# Minibinder substitutions against the exodeoxyribonuclease V beta chain

Target, from the Enterobacterales exodeoxyribonuclease V beta chain: MVFCWQGKYYLLDYKSNWLGEDSSAYTQPAMAQAMAEHRYDLQYQLYTLALHRYLRHRLADYDYQRHFGGVIYLFLRGVAAEHPGNGIFSCRPDGELVMGMDRLFSGVSRATEAEQ

Starting minibinder: SRAARRLRRLRRRYAPVVFMIVMSMLGEPMSPREIRRLIRELKEFDRDLEDVEEELDEDDPEDRELREEIRLMRRNIRRFIKYYEEQLQ

A model of the two together, with the target as the first chain:
Amino acid sequence: MVFCWQGKYYLLDYKSNWLGEDSSAYTQPAMAQAMAEHRYDLQYQLYTLALHRYLRHRLADYDYQRHFGGVIYLFLRGVAAEHPGNGIFSCRPDGELVMGMDRLFSGVSRATEAEQ
Amino acid sequence: SRAARRLRRLRRRYAPVVFMIVMSMLGEPMSPREIRRLIRELKEFDRDLEDVEEELDEDDPEDRELREEIRLMRRNIRRFIKYYEEQLQ
């Protein structure tokens, strides 16, 4: 799902992974470890590239720093209003990394967007 | 299944509400008017999820998994309603 908030675009994805009984198991380090263990780090890099390419195609004045908000993973089992940082994992890759990936795949490009 | 399609439709319909909660949790301020609107939308979402939950077949393994997911979503919704109602006081 792609959203716009104050001129920045975000991709939101839901995760139902079980990391523990309650929100205390869904800290930033715990979610980061789960992302790496399930190779979701590769997934969010691909989502980042897909959203970047989509915005570049759609927005005539596209600028990564101005328009790219990030990719947000919502861990449904860990989100709690009482602990705002728990259950919400956001990532916004370095712009140079994203542009480097985009250049690399432009010579071989087959996929231009991610399925939502 | 039919329940799975309904759940996907509801997730799309209320995705803007979920996104606003996420932005709020990341520190974006909301006005009292925005909070009141969010509470109304959350109550509506909970009601729609209840309707889907009532359609589930307890003997269908897929529907048992959907029930667990729906119960989790409804629990989260109720906690956020309480949280935002307290913000208005």

The site comprised a largely hydrophobic sheet (target Met1, Phe3, Trp5, Tyr10, Tyr14, Ile72, Ile88), faced by binder helix 1, and a helix and loop (target Leu76 to Ala81), faced by binder helix 3. Every effect rests on a model's scoring of a predicted interface, so structures and outcomes alike were computed, not measured. Each variant was built on and compared with the baseline, the best design so far.

## Helix 1 and the periphery

The first variant combined Arg11→Lys, Met25→Gln and Glu34→Gln. Arg11 had rested on target Tyr14 and Met25 on target Pro84 and Ile88, while Glu34 had no stable partner. Computed binding rose sharply, and this became the baseline. Lys11 reached target Met1 and Tyr14, Gln25 kept target Ile88, and Gln34 stayed free. This variant alone could not apportion the credit.

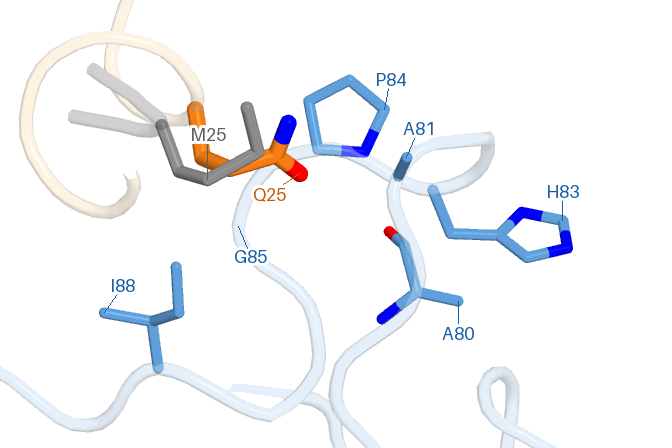
Met25→Gln near target Pro84 and Ile88, with the old side chain gray, the new one orange and target residues blue. In every panel, a dashed line is a polar contact in that particular model; the discussion ignores those that don't recur across predictions.

Gln87→Glu altered a helix 3 residue with no lasting target contact. The score was essentially unchanged, and the baseline stood. Glutamate found no partner either, so its charge probably mattered little.

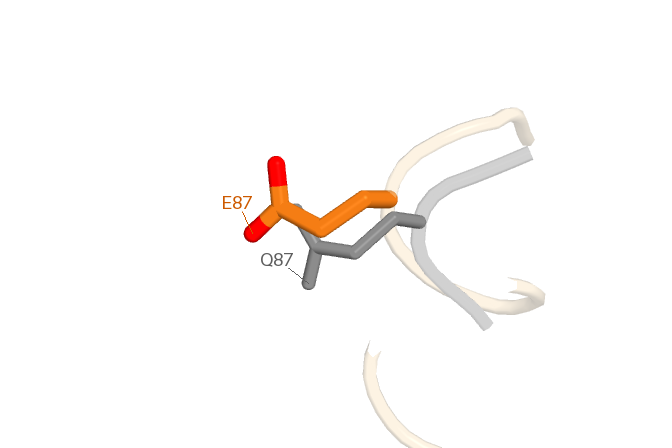
Gln87→Glu, with no target residue near enough to draw.

Glu28→Val replaced a loop residue that only grazed target Trp5. The variant ran level with the baseline in silico and was not kept. Valine made no steady contact, suggesting that the graze had contributed little.

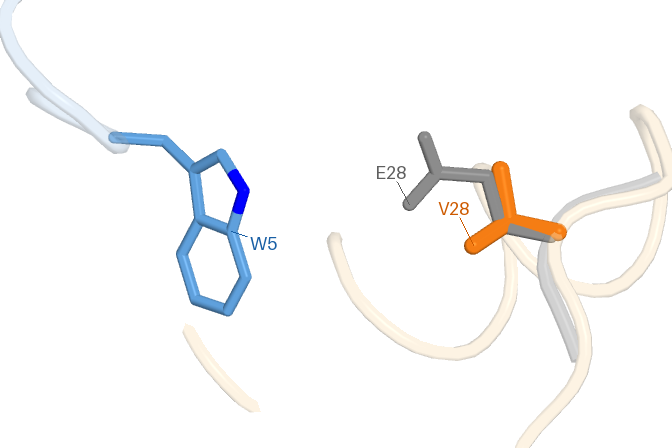
Glu28→Val beside target Trp5.

Gln25→Ile changed a residue lying against target Ile88. It underperformed badly in silico. Isoleucine touched target Pro84 and Ile88, but binder Val22 lost target Leu74 and binder Met73 lost target Tyr14. A rigid, branched side chain may have seated the helix less well than flexible, polar glutamine.

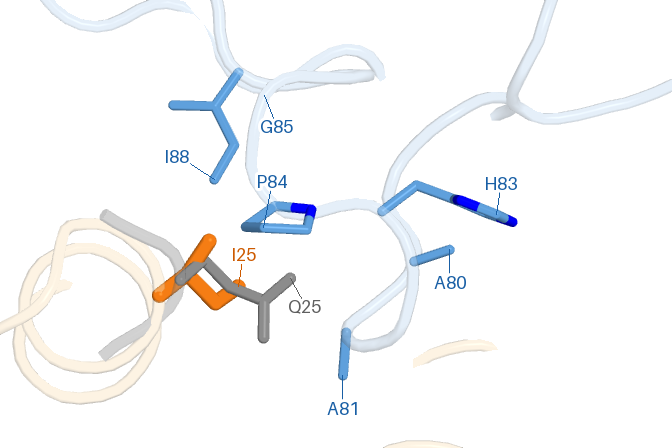
Gln25→Ile near target Pro84 and Ile88.

## Around target Tyr14 and Leu76 to Ala81

Glu68→Gln neutralized the binder's salt-bridge partner for target Arg77. Computed binding went down. Glutamine barely reached the arginine, and since the two side chains are similar in size, the missing charge was the likely cause.

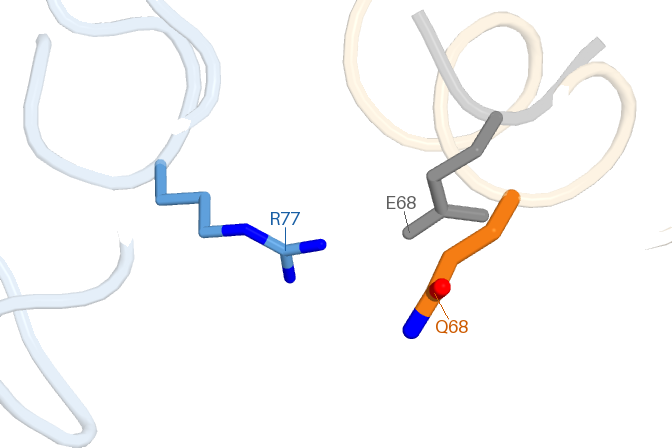
Glu68→Gln beside target Arg77.

Pro16→Asp, Glu68→Phe and Leu72→Ala came together. Pro16 had touched target Phe3, Glu68 had paired with target Arg77, and Leu72 had lain on target Leu76 and Arg77. The variant was far inferior by the score, and the model could not place it reliably. Lost packing, the lost salt bridge or a charge beside an aromatic ring could each have contributed.

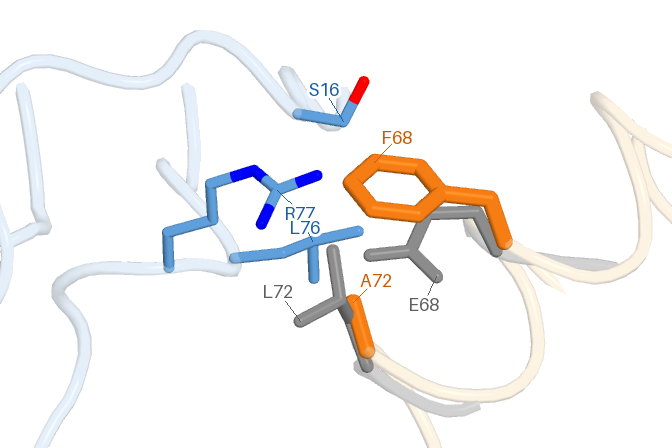
Leu72→Ala and Glu68→Phe laid onto the earlier design's pose, near target Leu76 and Arg77.

Glu69→Gln involved a residue that brushed target Tyr14 and Leu76. Computed binding held steady, leaving the baseline in place. Glutamine brushed target Ser16 and Leu76 instead; unlike its neighbor, this glutamate had no salt bridge to lose.

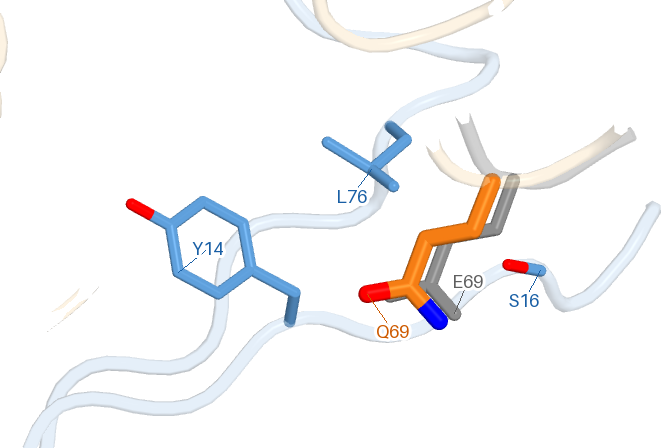
Glu69→Gln near target Tyr14, Ser16 and Leu76.

Lys11→Asn shortened a side chain that lay on target Met1 and Tyr14. The result was inferior by the score. Asparagine, apparently too short, made no steady contact, and binder Glu68 also lost its bridge to target Arg77.

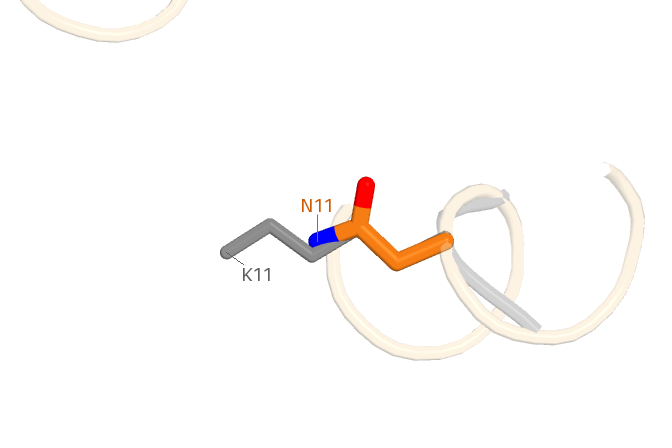
Lys11→Asn, with the old binder laid onto the new pose and no target residue near enough to draw.

Phe80→Ile exchanged the ring resting on target Val79 and Ala81 for an aliphatic group. Computed binding fell steeply, and no dependable pose emerged. Hydrophobicity alone seemed insufficient; the loop may need the ring's broad, flat face.

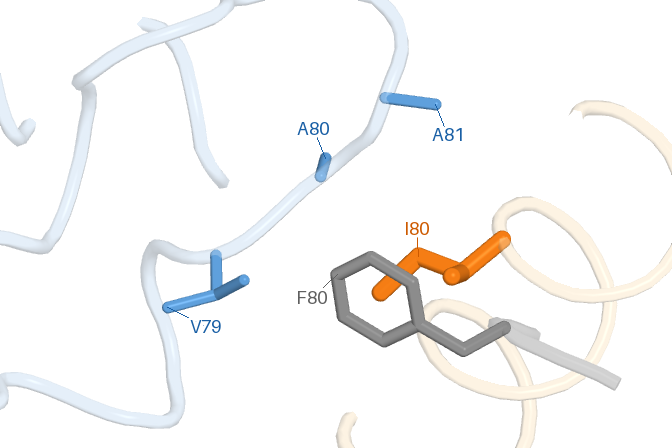
Phe80→Ile near target Val79, Ala80 and Ala81.

Tyr83→Lys replaced another ring on target Ala81. This variant outperformed the baseline in silico and succeeded it. Lysine scarcely touched the alanine, but binder Lys11 gained target Leu76 and a backbone hydrogen bond with target Tyr14, and binder Met23 gained target Tyr10. Removing the ring may have let the binder settle differently.

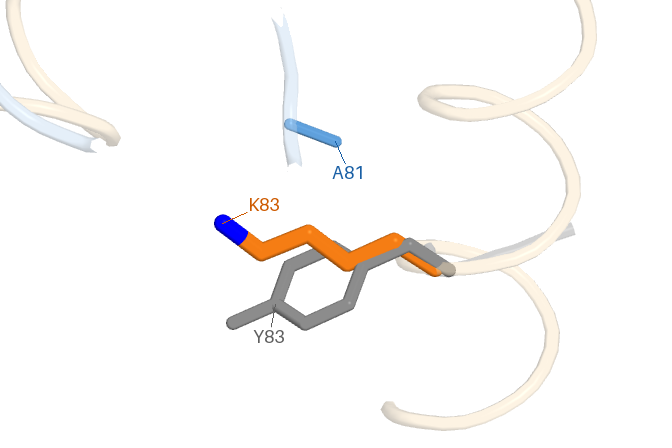
Tyr83→Lys beside target Ala81, with the old binder laid onto the new pose.

## Helix 1 near target Met1, Phe3 and Tyr14

Val17→Ala trimmed a residue with no steady hold on the target. Computed binding went up, and the substitution was carried forward. Alanine made no contact either, so the interface did not explain the gain, although alanine's greater helix propensity might.

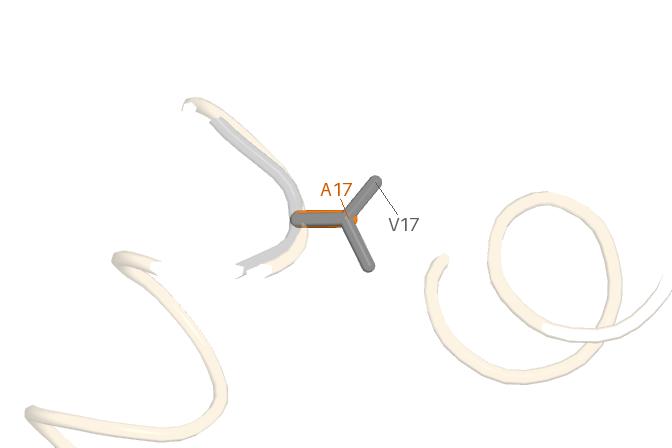
Val17→Ala, with no target residue near enough to draw.

Ala15→Gln enlarged a residue tucked against target Met1 and Phe3. The variant proved far inferior by the score. Glutamine kept only target Phe3, and binder Lys11 lost its hold on target Tyr14 and Leu76. There was probably too little room for a long polar group.

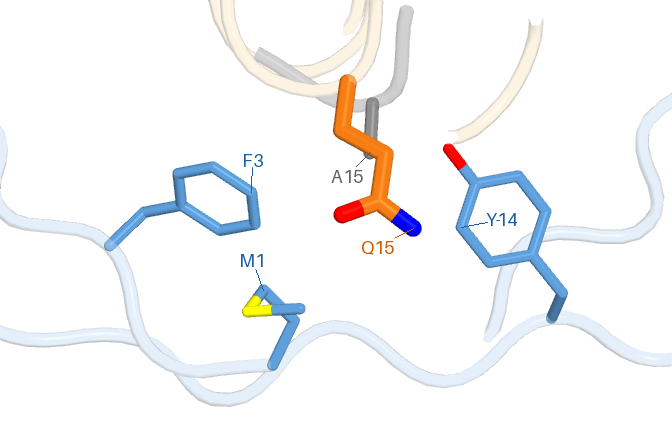
Ala15→Gln among target Met1, Phe3 and Tyr14.

Lys11→Arg restored the starting residue where lysine touched target Leu76 and Tyr14 and made the backbone hydrogen bond. It underperformed by a wide margin in silico. Arginine kept only target Leu76, and binder Glu68 lost its salt bridge. With charge preserved, lysine's slimmer shape seemed to matter, hinting that it had contributed to the first variant's gain.

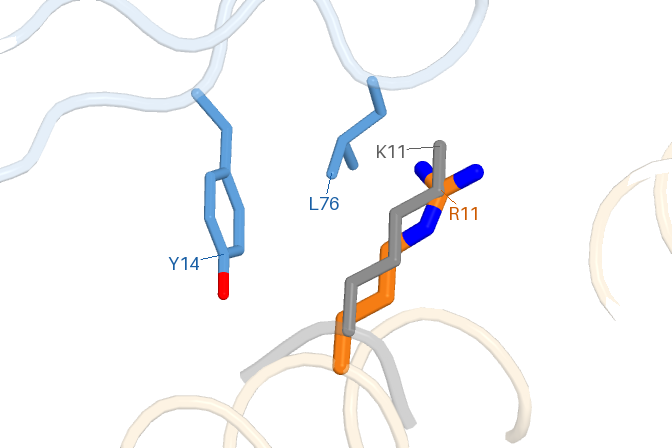
Lys11→Arg near target Tyr14 and Leu76.

Pro16→Ile changed a residue sitting on target Phe3. Computed binding declined. Isoleucine touched target Met1 and Phe3, but binder Ala15 lost both, and binder Lys11 traded its hydrogen bond with target Tyr14 for one to target Ser16. The larger side chain may have displaced its neighbor.

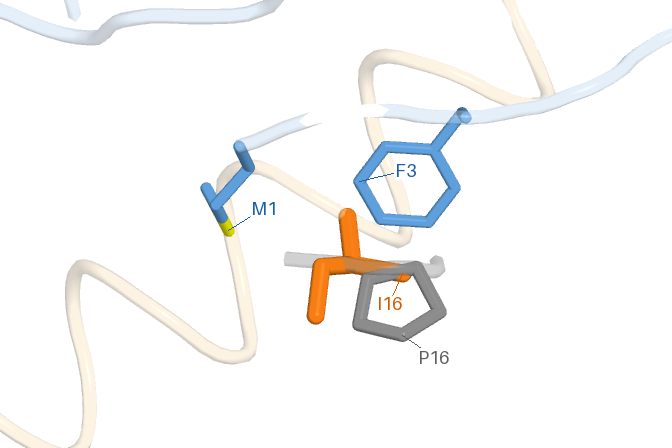
Pro16→Ile against target Met1 and Phe3.

## Along target Arg77 to Ile88

Phe80→Arg put a charge in place of the ring, which by then covered target Val79, Ala80 and Ala81. Computed binding dropped heavily. Arginine hydrogen-bonded to the backbone of target Ala80 and kept target Ala81 but lost target Val79, while binder Gln25 lost its own bond to that backbone. As with isoleucine, the ring's packing apparently went unreplaced.

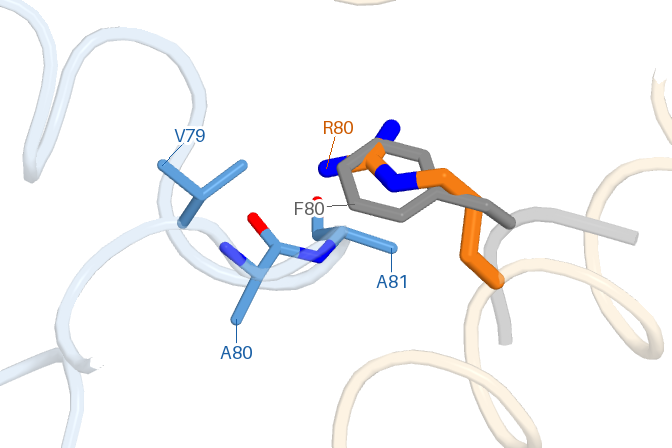
Phe80→Arg near target Val79, Ala80 and Ala81.

Asn76→Phe replaced a residue that hydrogen-bonded to the backbone of target Val79 and touched target Ala80. The variant strongly underperformed in silico. Phenylalanine lay on target Leu76 and Val79, the binder shifted, and its Lys11 lost the bond with target Tyr14. Extra hydrophobic bulk seemed a poor trade for a hydrogen bond that helped position the helix.

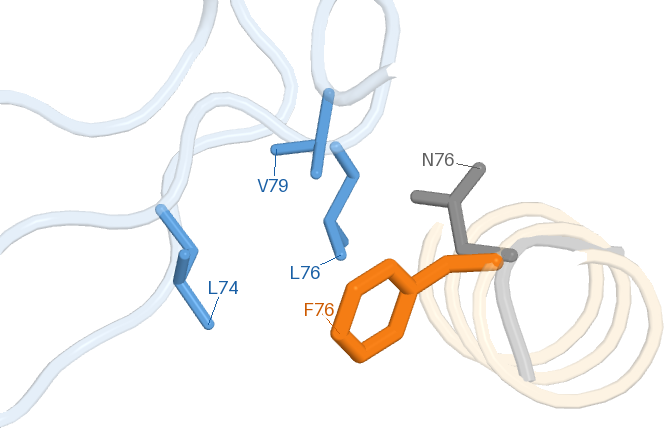
Asn76→Phe near target Leu74, Leu76 and Val79, with the old binder laid onto the new pose.

Leu26→Gly removed a side chain that leaned on target Ile88. This was inferior by the score. Glycine made no steady contact, the binder moved, and its Val22 lost target Leu74. Both lost packing and a more flexible helix end were plausible causes.

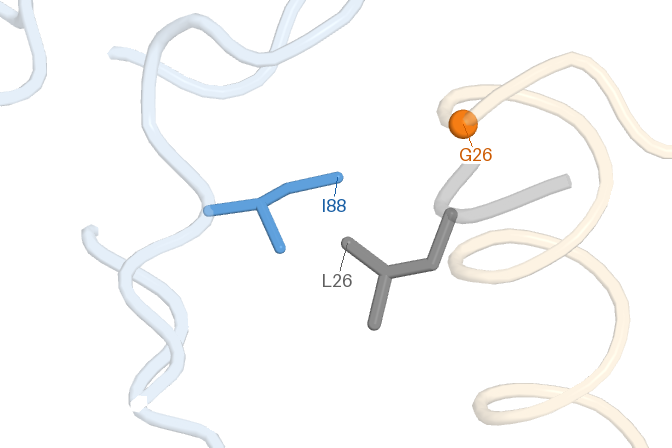
Leu26→Gly beside target Ile88.

Leu72→Ala, this time alone, shortened a residue lying on target Asp22 and Arg77. Computed binding went down. Alanine hardly reached the arginine, and binder Glu68 lost its salt bridge, suggesting that leucine had helped hold target Arg77 in place.

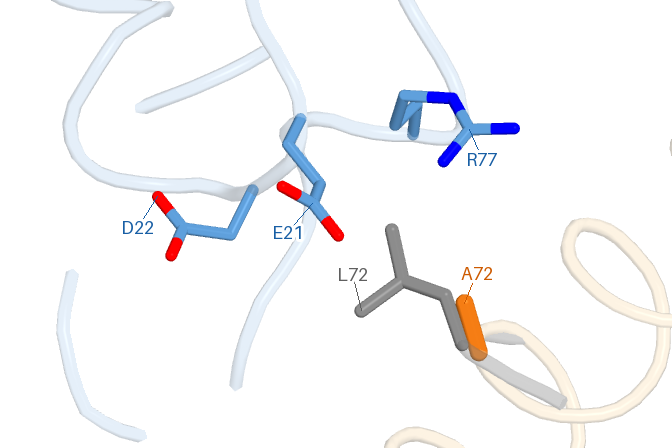
Leu72→Ala near target Glu21, Asp22 and Arg77.

## The resulting interface

The best design carried Arg11→Lys, Val17→Ala, Met25→Gln, Glu34→Gln and Tyr83→Lys. It was far superior to the start by the score, with a confidently predicted interface.

Final sequence: SRAARRLRRLKRRYAPAVFMIVMSQLGEPMSPRQIRRLIRELKEFDRDLEDVEEELDEDDPEDRELREEIRLMRRNIRRFIKKYEEQLQ

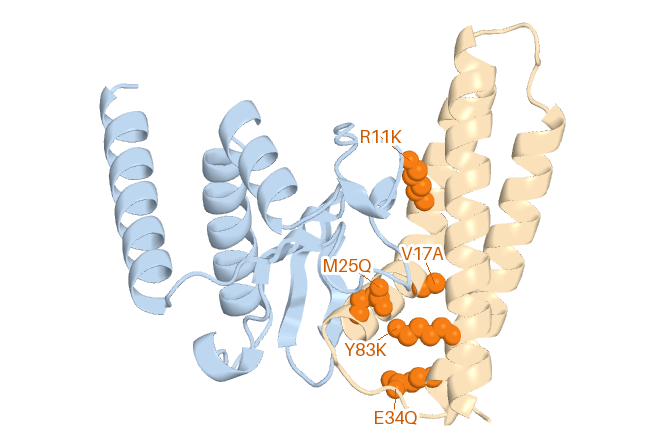
The final complex, with the target pale blue, the binder pale orange and side chains that differ from the start as orange spheres.

On helix 1, the predictions favored a close fit to the target's sheet: lysine at 11 for target Tyr14 and Leu76, compact Ala15 and Pro16 against target Phe3, and leucine at 26 on target Ile88. Glutamine suited position 25, where it also hydrogen-bonded to the backbone of target Ala80. Binder Phe19, Val22 and Met23 supplied further hydrophobic packing but were never varied.

On helix 3, they favored an acid at 68 and leucine at 72 around target Arg77, asparagine at 76 for the backbone of target Val79, and phenylalanine at 80 over the loop. At the margins, alanine was preferred to valine at 17 and lysine to tyrosine at 83, while the substitutions at 28, 69 and 87 made little difference.

The changes to avoid, by these predictions, were enlarging 15 or 16, trimming 26 or 72, neutralizing 68, losing the ring at 80, placing arginine or asparagine at 11, and introducing isoleucine at 25 or phenylalanine at 76.